# Fitting a nanobody to a DUF1858 protein

The target was a DUF1858 domain-containing protein from Acidobacteriota, and the sequence used may be just one domain of it. Its binding site combined a helical face with a largely hydrophobic loop.

Target sequence: MVQIKPEDLVEDVIQKYPQTVKIFMDFDFPCLICGEPVWGTIKENADRSGVTGDKFDKMMEALNKAVENE

Starting nanobody: QVQLVESGGGPVEAGGSLRLSCAASGRTDGIILVAWFRQAPGKEREFLSVLLWKGDNESIADSVKGRFTMSRDPAKITVYLQMNGLKPEDTAVYYCAALGLIEDRDGGRRLLTLDWGQGTQVTVSS

A model of the two together, with the target as the first chain:
């Protein structure tokens, strides 16, 4: 079951699944520790951050893997 | 914004324990989670743990699971990192960070911002 979709807001995903913070950081997406504000959907932030193609697909897989037992 | 002050670091013998504190002040009403990170010399900052402020959801990095635990004191707006079984490899500057949610002034968008503490040094000797 897919719990996290590209159209979900980043802030909602993080609030619901705090374990996703590590995943986002591992993929440099968006760079939370750089101090830049983060807004919008996962897809919008991926496009802004250059996380595209296979990297985006792998990130989405990792996110859903991290929450599959939720 | 949010001011964060870490404390409780210092020298400790291998196998020992420390409890780090992260006290938040300022505009704390927007905090949604607090996280701990560390950075050893010459290495990238490493995620350790996160605690969701409005509940007890937490996540602990596998590298320290079983040895480190988080807790909080809502009355003092303080988060703790209890570190047990310390090893020389745990030597690092430890940072807390608070993720807050605010609205963008121009679009009504909600923004996530991260505020960092100054860090506290932990040095584990053999």
């Amino acid at each position: 079951m897919v719990q996290i979709k590209p159209e979900d807001l980043v802030e909602d995903v993080i609030q619901k699944y705090p374990q996703t913070v590590k995943i986002f950081m591992d993929f440099d997406f968006p760079c939370l520790i750089c101090g830049e504000p983060v807004w919008g959907t996962i897809k919008e932030n991926a496009d802004r951050s250059g996380v595209t193609g296979d990297k985006f697909d792998k990130m989405m897989e990792a996110l859903n893997k991290a929450v599959e037992n939720e | 914004q949010v001011q964060l002050v870490e404390s409780g670091g210092g020298p400790v013998e291998a196998g020992g324990s420390l409890r780090l504190s992260c006290a938040a002040s300022g505009r704390t009403d927007g905090i949604i989670l607090v996280a701990w990170f560390r950075q050893a010399p010459g290495k990238e900052r490493e995620f350790l743990s996160v605690l969701l402020w409005k509940g007890d959801n937490e996540s602990i990095a596998d590298s320290v699971k079983g040895r480190f635990t988080m807790s909080r004191d809502p009355a003092k707006i303080t988060v703790y990192l209890q570190m047990n079984g310390l090893k020389p490899e745990d030597t690092a500057v430890y940072y807390c960070a608070a993720l807050g949610l605010i609205e963008d002034r121009d679009g009504g968008r909600r923004l996530l911002t991260l505020d960092w503490g100054q860090g506290t040094q932990v040095t584990v000797s053999s």

The helical face included the target's Glu11, Ile14, Gln15, Pro18 and Met25, and the loop ran from Leu32 to Trp39. Numbering is sequential along each chain, with no antibody scheme applied. All complexes here were modelled, so structures and binding outcomes alike are predictions, not measurements.

Each variant was made from, and compared with, the best design so far, called the working design. Mutations were always in the nanobody.

## CDR3 and its neighbours

The first variant put serine in place of Leu101, arginine in place of Leu111 and isoleucine in place of Leu112, all in CDR3. Leu101 had touched the target's Glu11, and Leu111 its Pro37 and Trp39. Leu112 had met the target's Val10, Glu11 and Val38, with a backbone hydrogen bond to the last. The predicted result was a loss of binding. No reliable pose emerged, so the cause could not be traced.

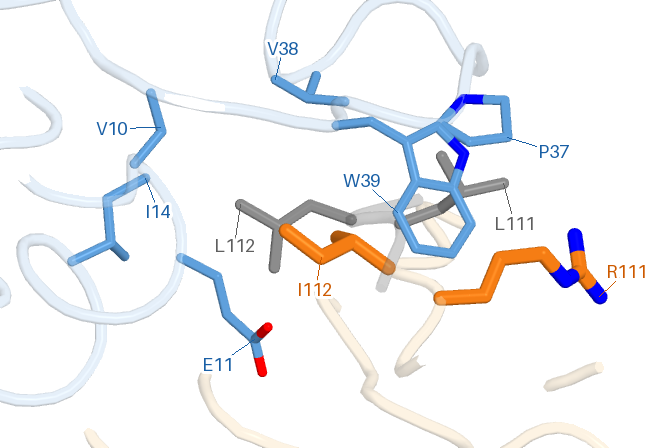
Isoleucine at 112 and arginine at 111 near the target's Glu11, Pro37, Val38 and Trp39, with old side chains gray, new ones orange and target residues blue. These views use one predicted model apiece and draw its polar contacts as dashes; the text follows the consensus of the predictions, so the two can differ.

Next came tryptophan in place of Leu111, which lay against the target's Pro37 and Trp39. This was expected to leave the complex about as strong as before. Tryptophan kept the same partners, suggesting room for a larger ring but no reward for it. It was not kept.

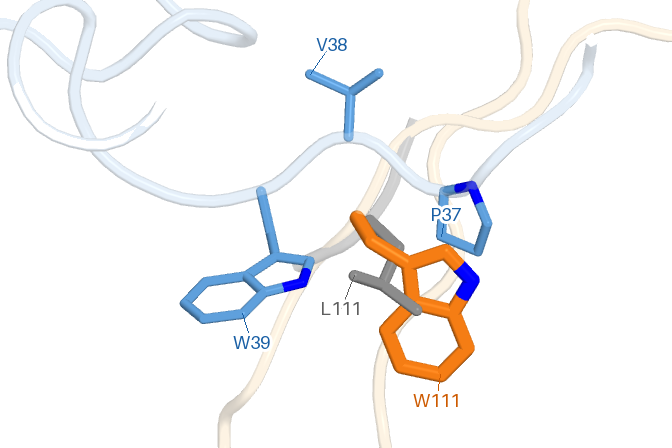
Tryptophan in place of Leu111, beside the target's Pro37, Val38 and Trp39.

Arginine in place of Val50, a CDR2 residue resting on the target's Pro18, was paired with histidine in place of Leu101, beside the target's Glu11. Binding was expected to decrease, and the model could not place the nanobody with confidence. A long, charged side chain may fit poorly against proline, though neither mutation was isolated.

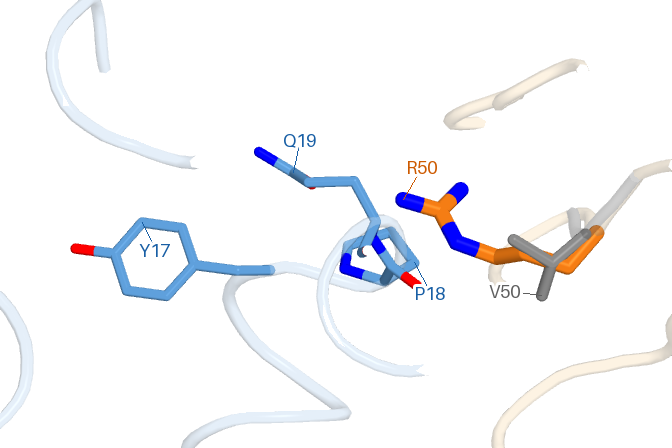
Arginine in place of Val50, laid onto the earlier pose near the target's Tyr17, Pro18 and Gln19.

Another variant had asparagine in place of Leu99 and lysine in place of Arg109, residues that had contacted the target's Ile14 and Trp39, respectively. The pair likely made a looser binder, and its pose was uncertain. Lysine preserves the charge, so the polar asparagine beside a hydrophobic residue was the more plausible suspect.

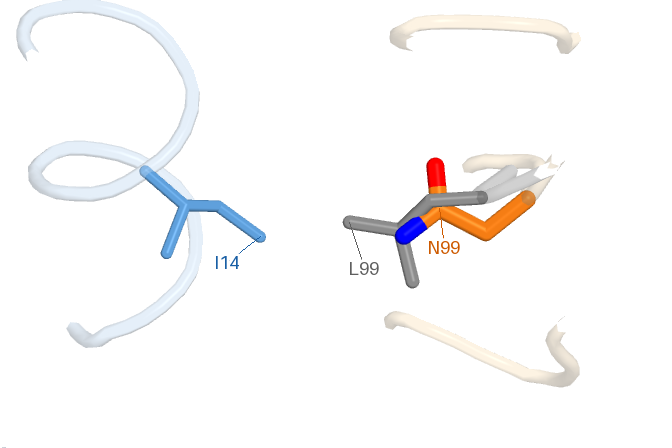
Asparagine in place of Leu99, with the target's Ile14.

Arginine in place of Leu101 changed only the residue beside the target's Glu11. The prediction was an improvement in binding, and this became the working design. Arginine just grazed the target's Gln15, while the nanobody's Thr113 gained contact with the target's Pro37. A positive charge plausibly suits the neighbourhood of a glutamate, although this model showed no salt bridge.

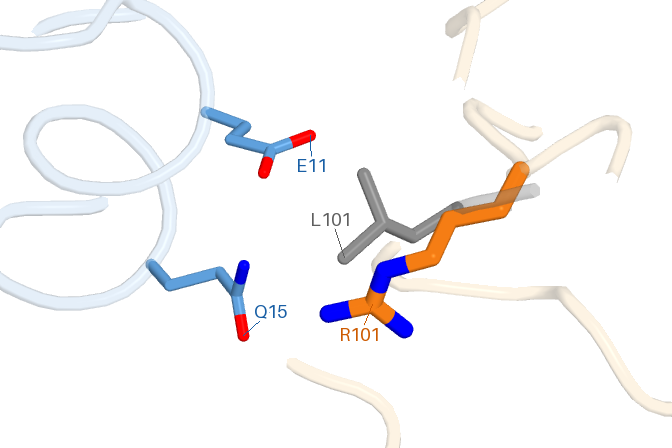
Arginine in place of Leu101, near the target's Glu11 and Gln15.

Aspartate in place of Asn57, which touched the target's Pro18 from CDR2, came with phenylalanine in place of Leu112, which met the target's Glu11 and Val38. Together they were expected to weaken the complex. Phenylalanine preserved leucine's contacts, backbone bond included, but aspartate found no lasting partner and the nanobody's Ser59 left the target's Gln19. That pointed toward CDR2 without proving it.

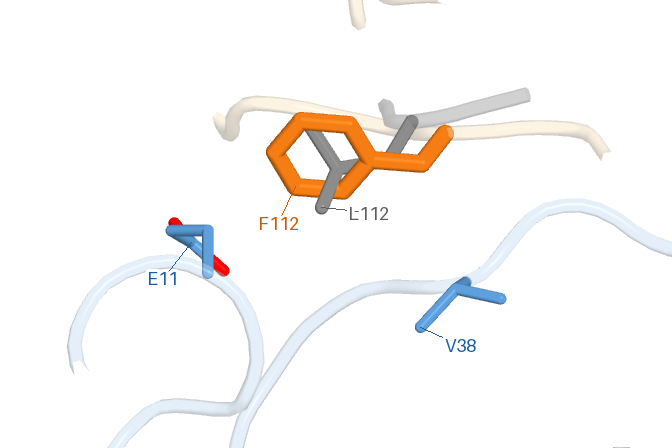
Phenylalanine in place of Leu112, with the target's Glu11 and Val38.

## The helical face

With histidine in place of Leu99, the CDR3 residue against the target's Ile14, binding was expected to fall. No dependable pose was found. Like asparagine earlier, histidine may have been too polar for this hydrophobic spot.

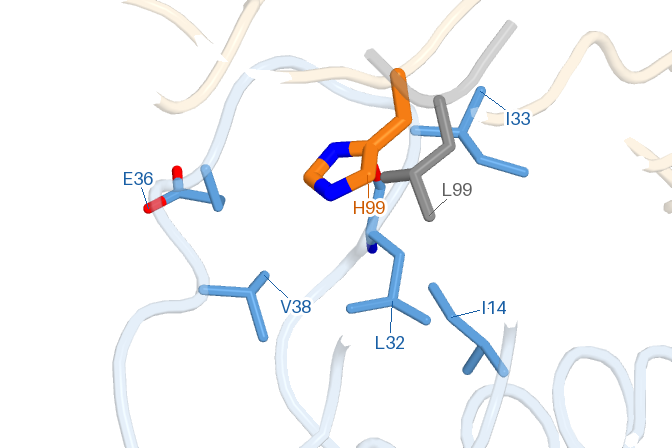
Histidine in place of Leu99, among the target's Ile14, Leu32, Ile33 and Val38.

Isoleucine in place of Leu99 altered that same contact with the target's Ile14. It likely made a tighter binder and was carried forward. Isoleucine reached the target's Val21 instead, while Leu33 in the nanobody's CDR1 picked up the target's Ile14 and Pro18. The nanobody's Asn57 also hydrogen-bonded to the target's Lys16 backbone, though its Leu52 and Thr113 lost contacts. A differently branched, equally hydrophobic side chain may have let the surfaces settle together better.

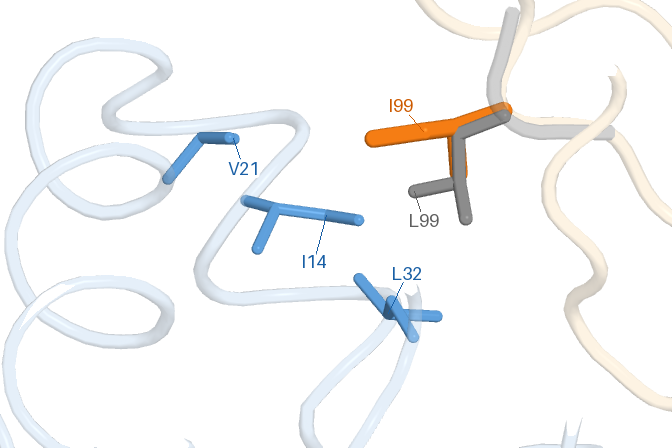
Isoleucine in place of Leu99, with the target's Ile14, Val21 and Leu32.

The next variant combined glutamine in place of Leu52, leucine in place of Asn57 and asparagine in place of Arg101. Leu52 had touched the target's Gln15, and Asn57 its Lys16 backbone and Pro18, while Arg101 by now formed a salt bridge with its Glu11. Essentially no change in binding was predicted, so the working design stayed. Leucine lost the Lys16 bond, but glutamine hydrogen-bonded to the Gln15 backbone and asparagine to Glu11. Gains and losses may have cancelled.

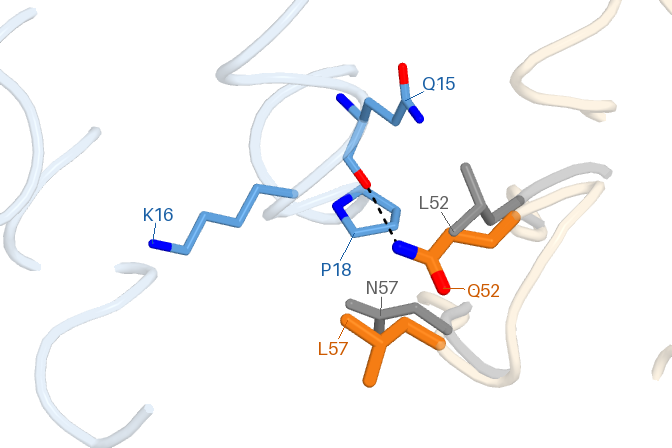
Leucine at 57 and glutamine at 52, facing the target's Gln15, Lys16 and Pro18.

Tyrosine in place of Val50, glycine in place of Arg101 and leucine in place of Arg110 arrived together. The old residues had, respectively, rested on the target's Pro18, paired with its Glu11 and brushed its Trp39. The complex was expected to be much weaker, and the model settled on no trustworthy arrangement. Crowding at Pro18 and loss of the salt bridge could both have contributed.

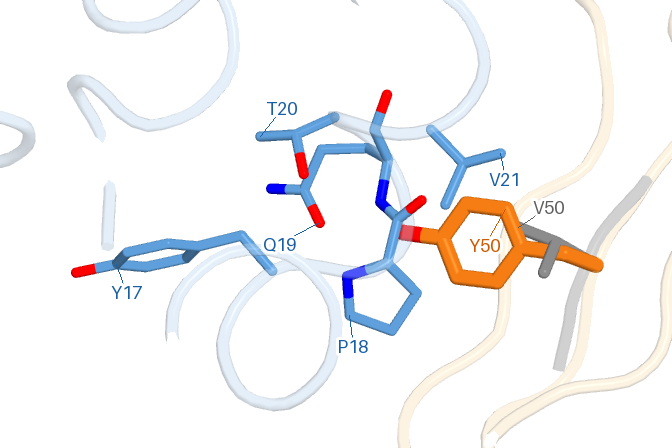
Tyrosine in place of Val50, laid onto the earlier pose beside the target's Tyr17 through Val21.

## CDR3 along the target's loop

Tryptophan in place of Thr113 changed a residue that had no consistent contact in the working design. Binding was expected to decrease. The ring only skimmed the target's Leu32, and the nanobody's Leu33 lost the target's Pro18, so the bulk may have disturbed the fit elsewhere.

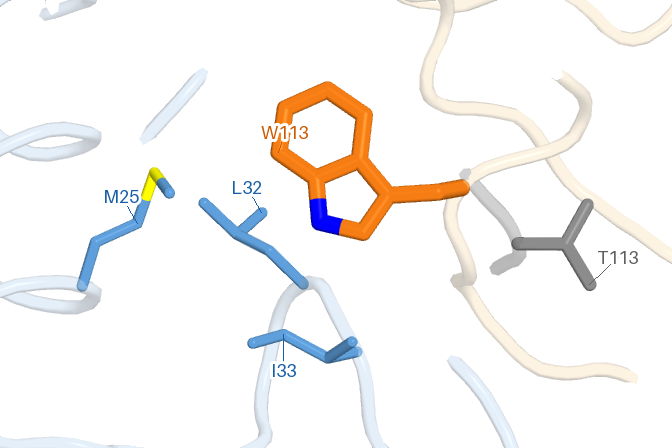
Tryptophan in place of Thr113 near the target's Met25, Leu32 and Ile33, with the old binder laid onto the new pose.

Leucine in place of Gly107 added a side chain at another position without a regular target partner. It likely made the nanobody neither tighter nor looser, and was not adopted. The leucine stayed clear of the target. The nanobody's Leu114 and Trp116 gained contact with the target's Ile33, to no evident benefit.

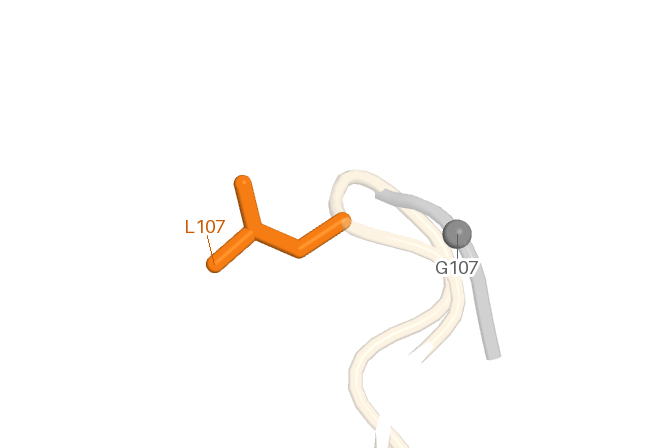
Leucine in place of Gly107, with no target residue close enough to be drawn.

Leucine in place of Gly107 then returned alongside valine in place of Leu111 and serine in place of Leu114. Leu111 had lain on the target's Pro37 and Trp39, and Leu114 on its Leu32. The prediction was improved binding, and all three mutations entered the working design.

Leucine at 107 now joined valine against Pro37 and Trp39. Serine hydrogen-bonded to the target's backbone at Leu32, Ile33 and Gly35, and the nanobody's Trp116 bonded to the Ile33 backbone too. Smaller side chains may have let CDR3 approach the loop's exposed backbone. Leucine at 107 had not helped alone, but the credit could not be divided further.

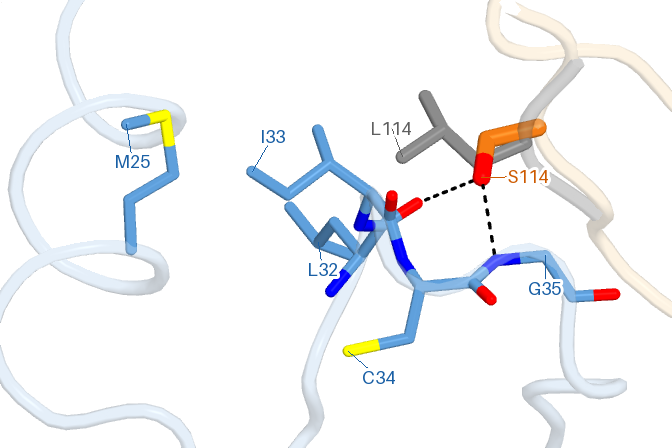
Serine in place of Leu114, beside the target's Met25 and Leu32 through Gly35.

Tryptophan in place of Thr113 was tried again, now that the threonine lightly touched the target's Gly35 and Glu36. This time it was expected to weaken the complex greatly. Tryptophan made no stable contact, while the nanobody lost the links from its Leu107 to the target's Pro37, its Ser114 to the Ile33 backbone, and its Leu33 to Pro18. The more closely fitted CDR3 apparently tolerated the ring even less.

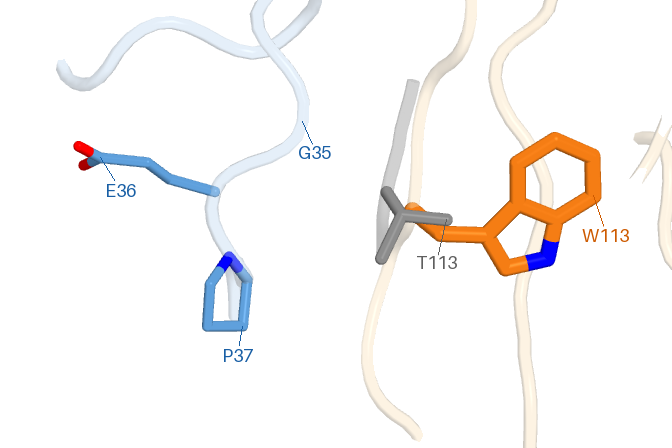
Tryptophan in place of Thr113, near the target's Gly35, Glu36 and Pro37.

## CDR1, CDR2 and CDR3 across the site

Asparagine in place of Leu52, which contacted the target's Gln15, was combined with tyrosine in place of Glu103, which had no steady partner. Binding was expected to increase, and both mutations were kept. Asparagine only brushed the target's Pro18, tyrosine remained unengaged, and the nanobody's Ile32 gained the target's Ile14. These modest changes did not clearly explain the result.

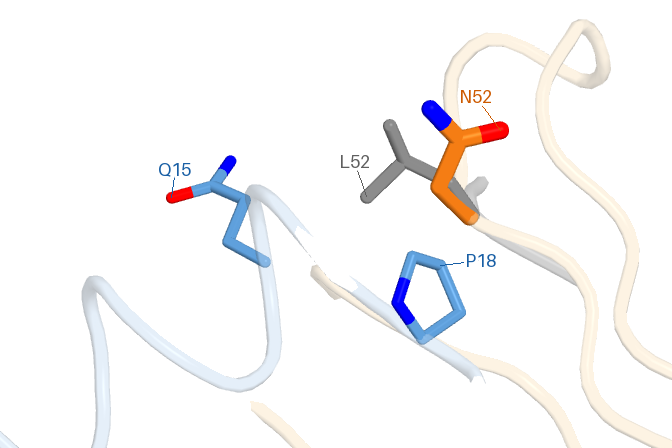
Asparagine in place of Leu52, with the target's Gln15 and Pro18.

Asparagine in place of Ile32 came with methionine in place of Thr113. Ile32, in CDR1, had covered the target's Ile14 and Gln15, and Thr113 now hydrogen-bonded to the target's Gly35 backbone. The variant was likely a looser binder. Asparagine lost Ile14, and methionine lay along the target's Gly35 to Pro37 without the hydrogen bond. Either loss could have mattered, and a new bond from the nanobody's Asn52 to the Gln15 backbone evidently did not compensate.

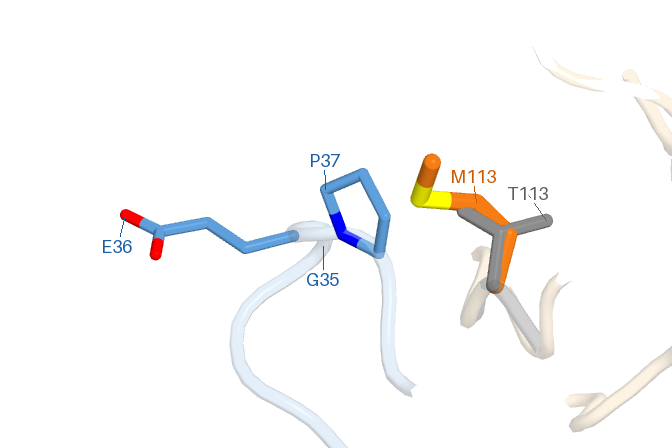
Methionine in place of Thr113, along the target's Gly35, Glu36 and Pro37.

Phenylalanine in place of Val50 enlarged the residue on the target's Pro18. The predicted result was a large loss of binding. The ring touched Pro18 and Gln19, and some contacts appeared elsewhere, but the nanobody's Leu33, Phe47 and Asn57 lost the target's Ile14, Met25 and Lys16, respectively. Extra bulk probably shifted the interface, consistent with the earlier arginine and tyrosine variants.

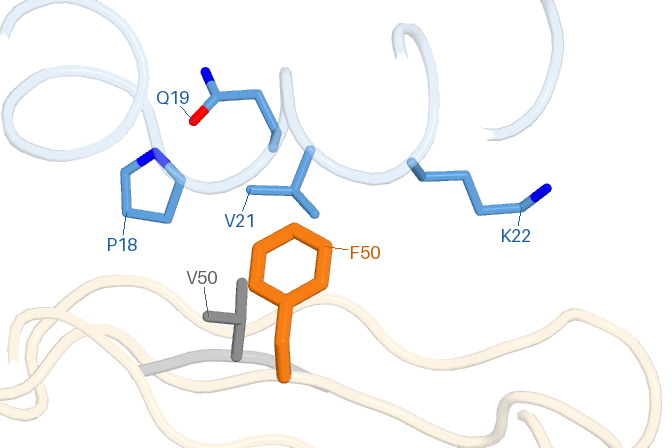
Phenylalanine in place of Val50, beside the target's Pro18, Gln19, Val21 and Lys22.

Phenylalanine in place of Val34, valine in place of Asn57 and glycine in place of Thr113 were tested together. Val34, in CDR1, had no persistent contact, while Asn57 and Thr113 hydrogen-bonded to the target's backbone at Lys16 and Gly35. The complex was expected to be far weaker. Both bonds disappeared, a plausible cause, although phenylalanine, which did not engage the target, might also have strained the nanobody.

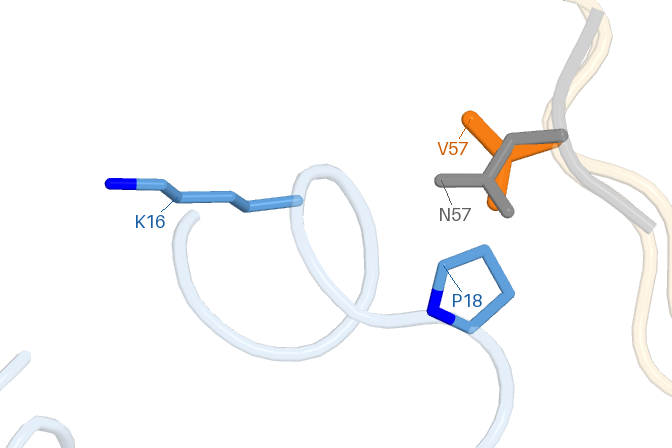
Valine in place of Asn57, with the target's Lys16 and Pro18.

## The whole interface

The best design carried Asn52, Ile99, Arg101, Tyr103, Leu107, Val111 and Ser114. It was predicted to bind far better than the starting nanobody, with a confidently modelled interface.

Final sequence: QVQLVESGGGPVEAGGSLRLSCAASGRTDGIILVAWFRQAPGKEREFLSVLNWKGDNESIADSVKGRFTMSRDPAKITVYLQMNGLKPEDTAVYYCAAIGRIYDRDLGRRVLTSDWGQGTQVTVSS

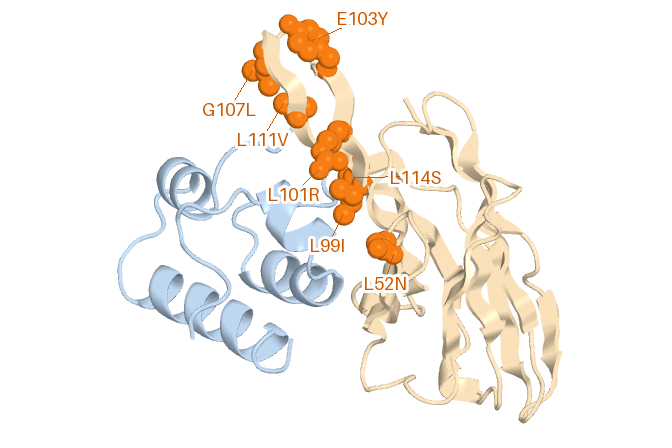
The final complex, with the target pale blue, the nanobody pale orange and side chains that differ from the start as orange spheres.

## What this target wants

On the helical face, the predictions favored compact hydrophobic side chains: the nanobody's Ile32, Leu33 and Val50 over the target's Ile14 and Pro18, with framework Phe37 and Phe47 against its Met25. Position 99 did best with isoleucine, although it made no steady contact in the final model. Arginine at 101 suited the target's Glu11 and Gln15, and Asn57 could bond to its Lys16 backbone.

Along the loop, the models favored nonpolar side chains at binder positions 107 and 111, covering the target's Pro37 and Trp39. They also favored hydrogen bonds to the target's backbone, from the nanobody's Leu112, Ser114 and Trp116, and from a small polar threonine at 113.

The predictions argued against bulk at binder positions 50 and 113, polar side chains at 99, and giving up hydrogen bonds to the target's backbone without replacing them.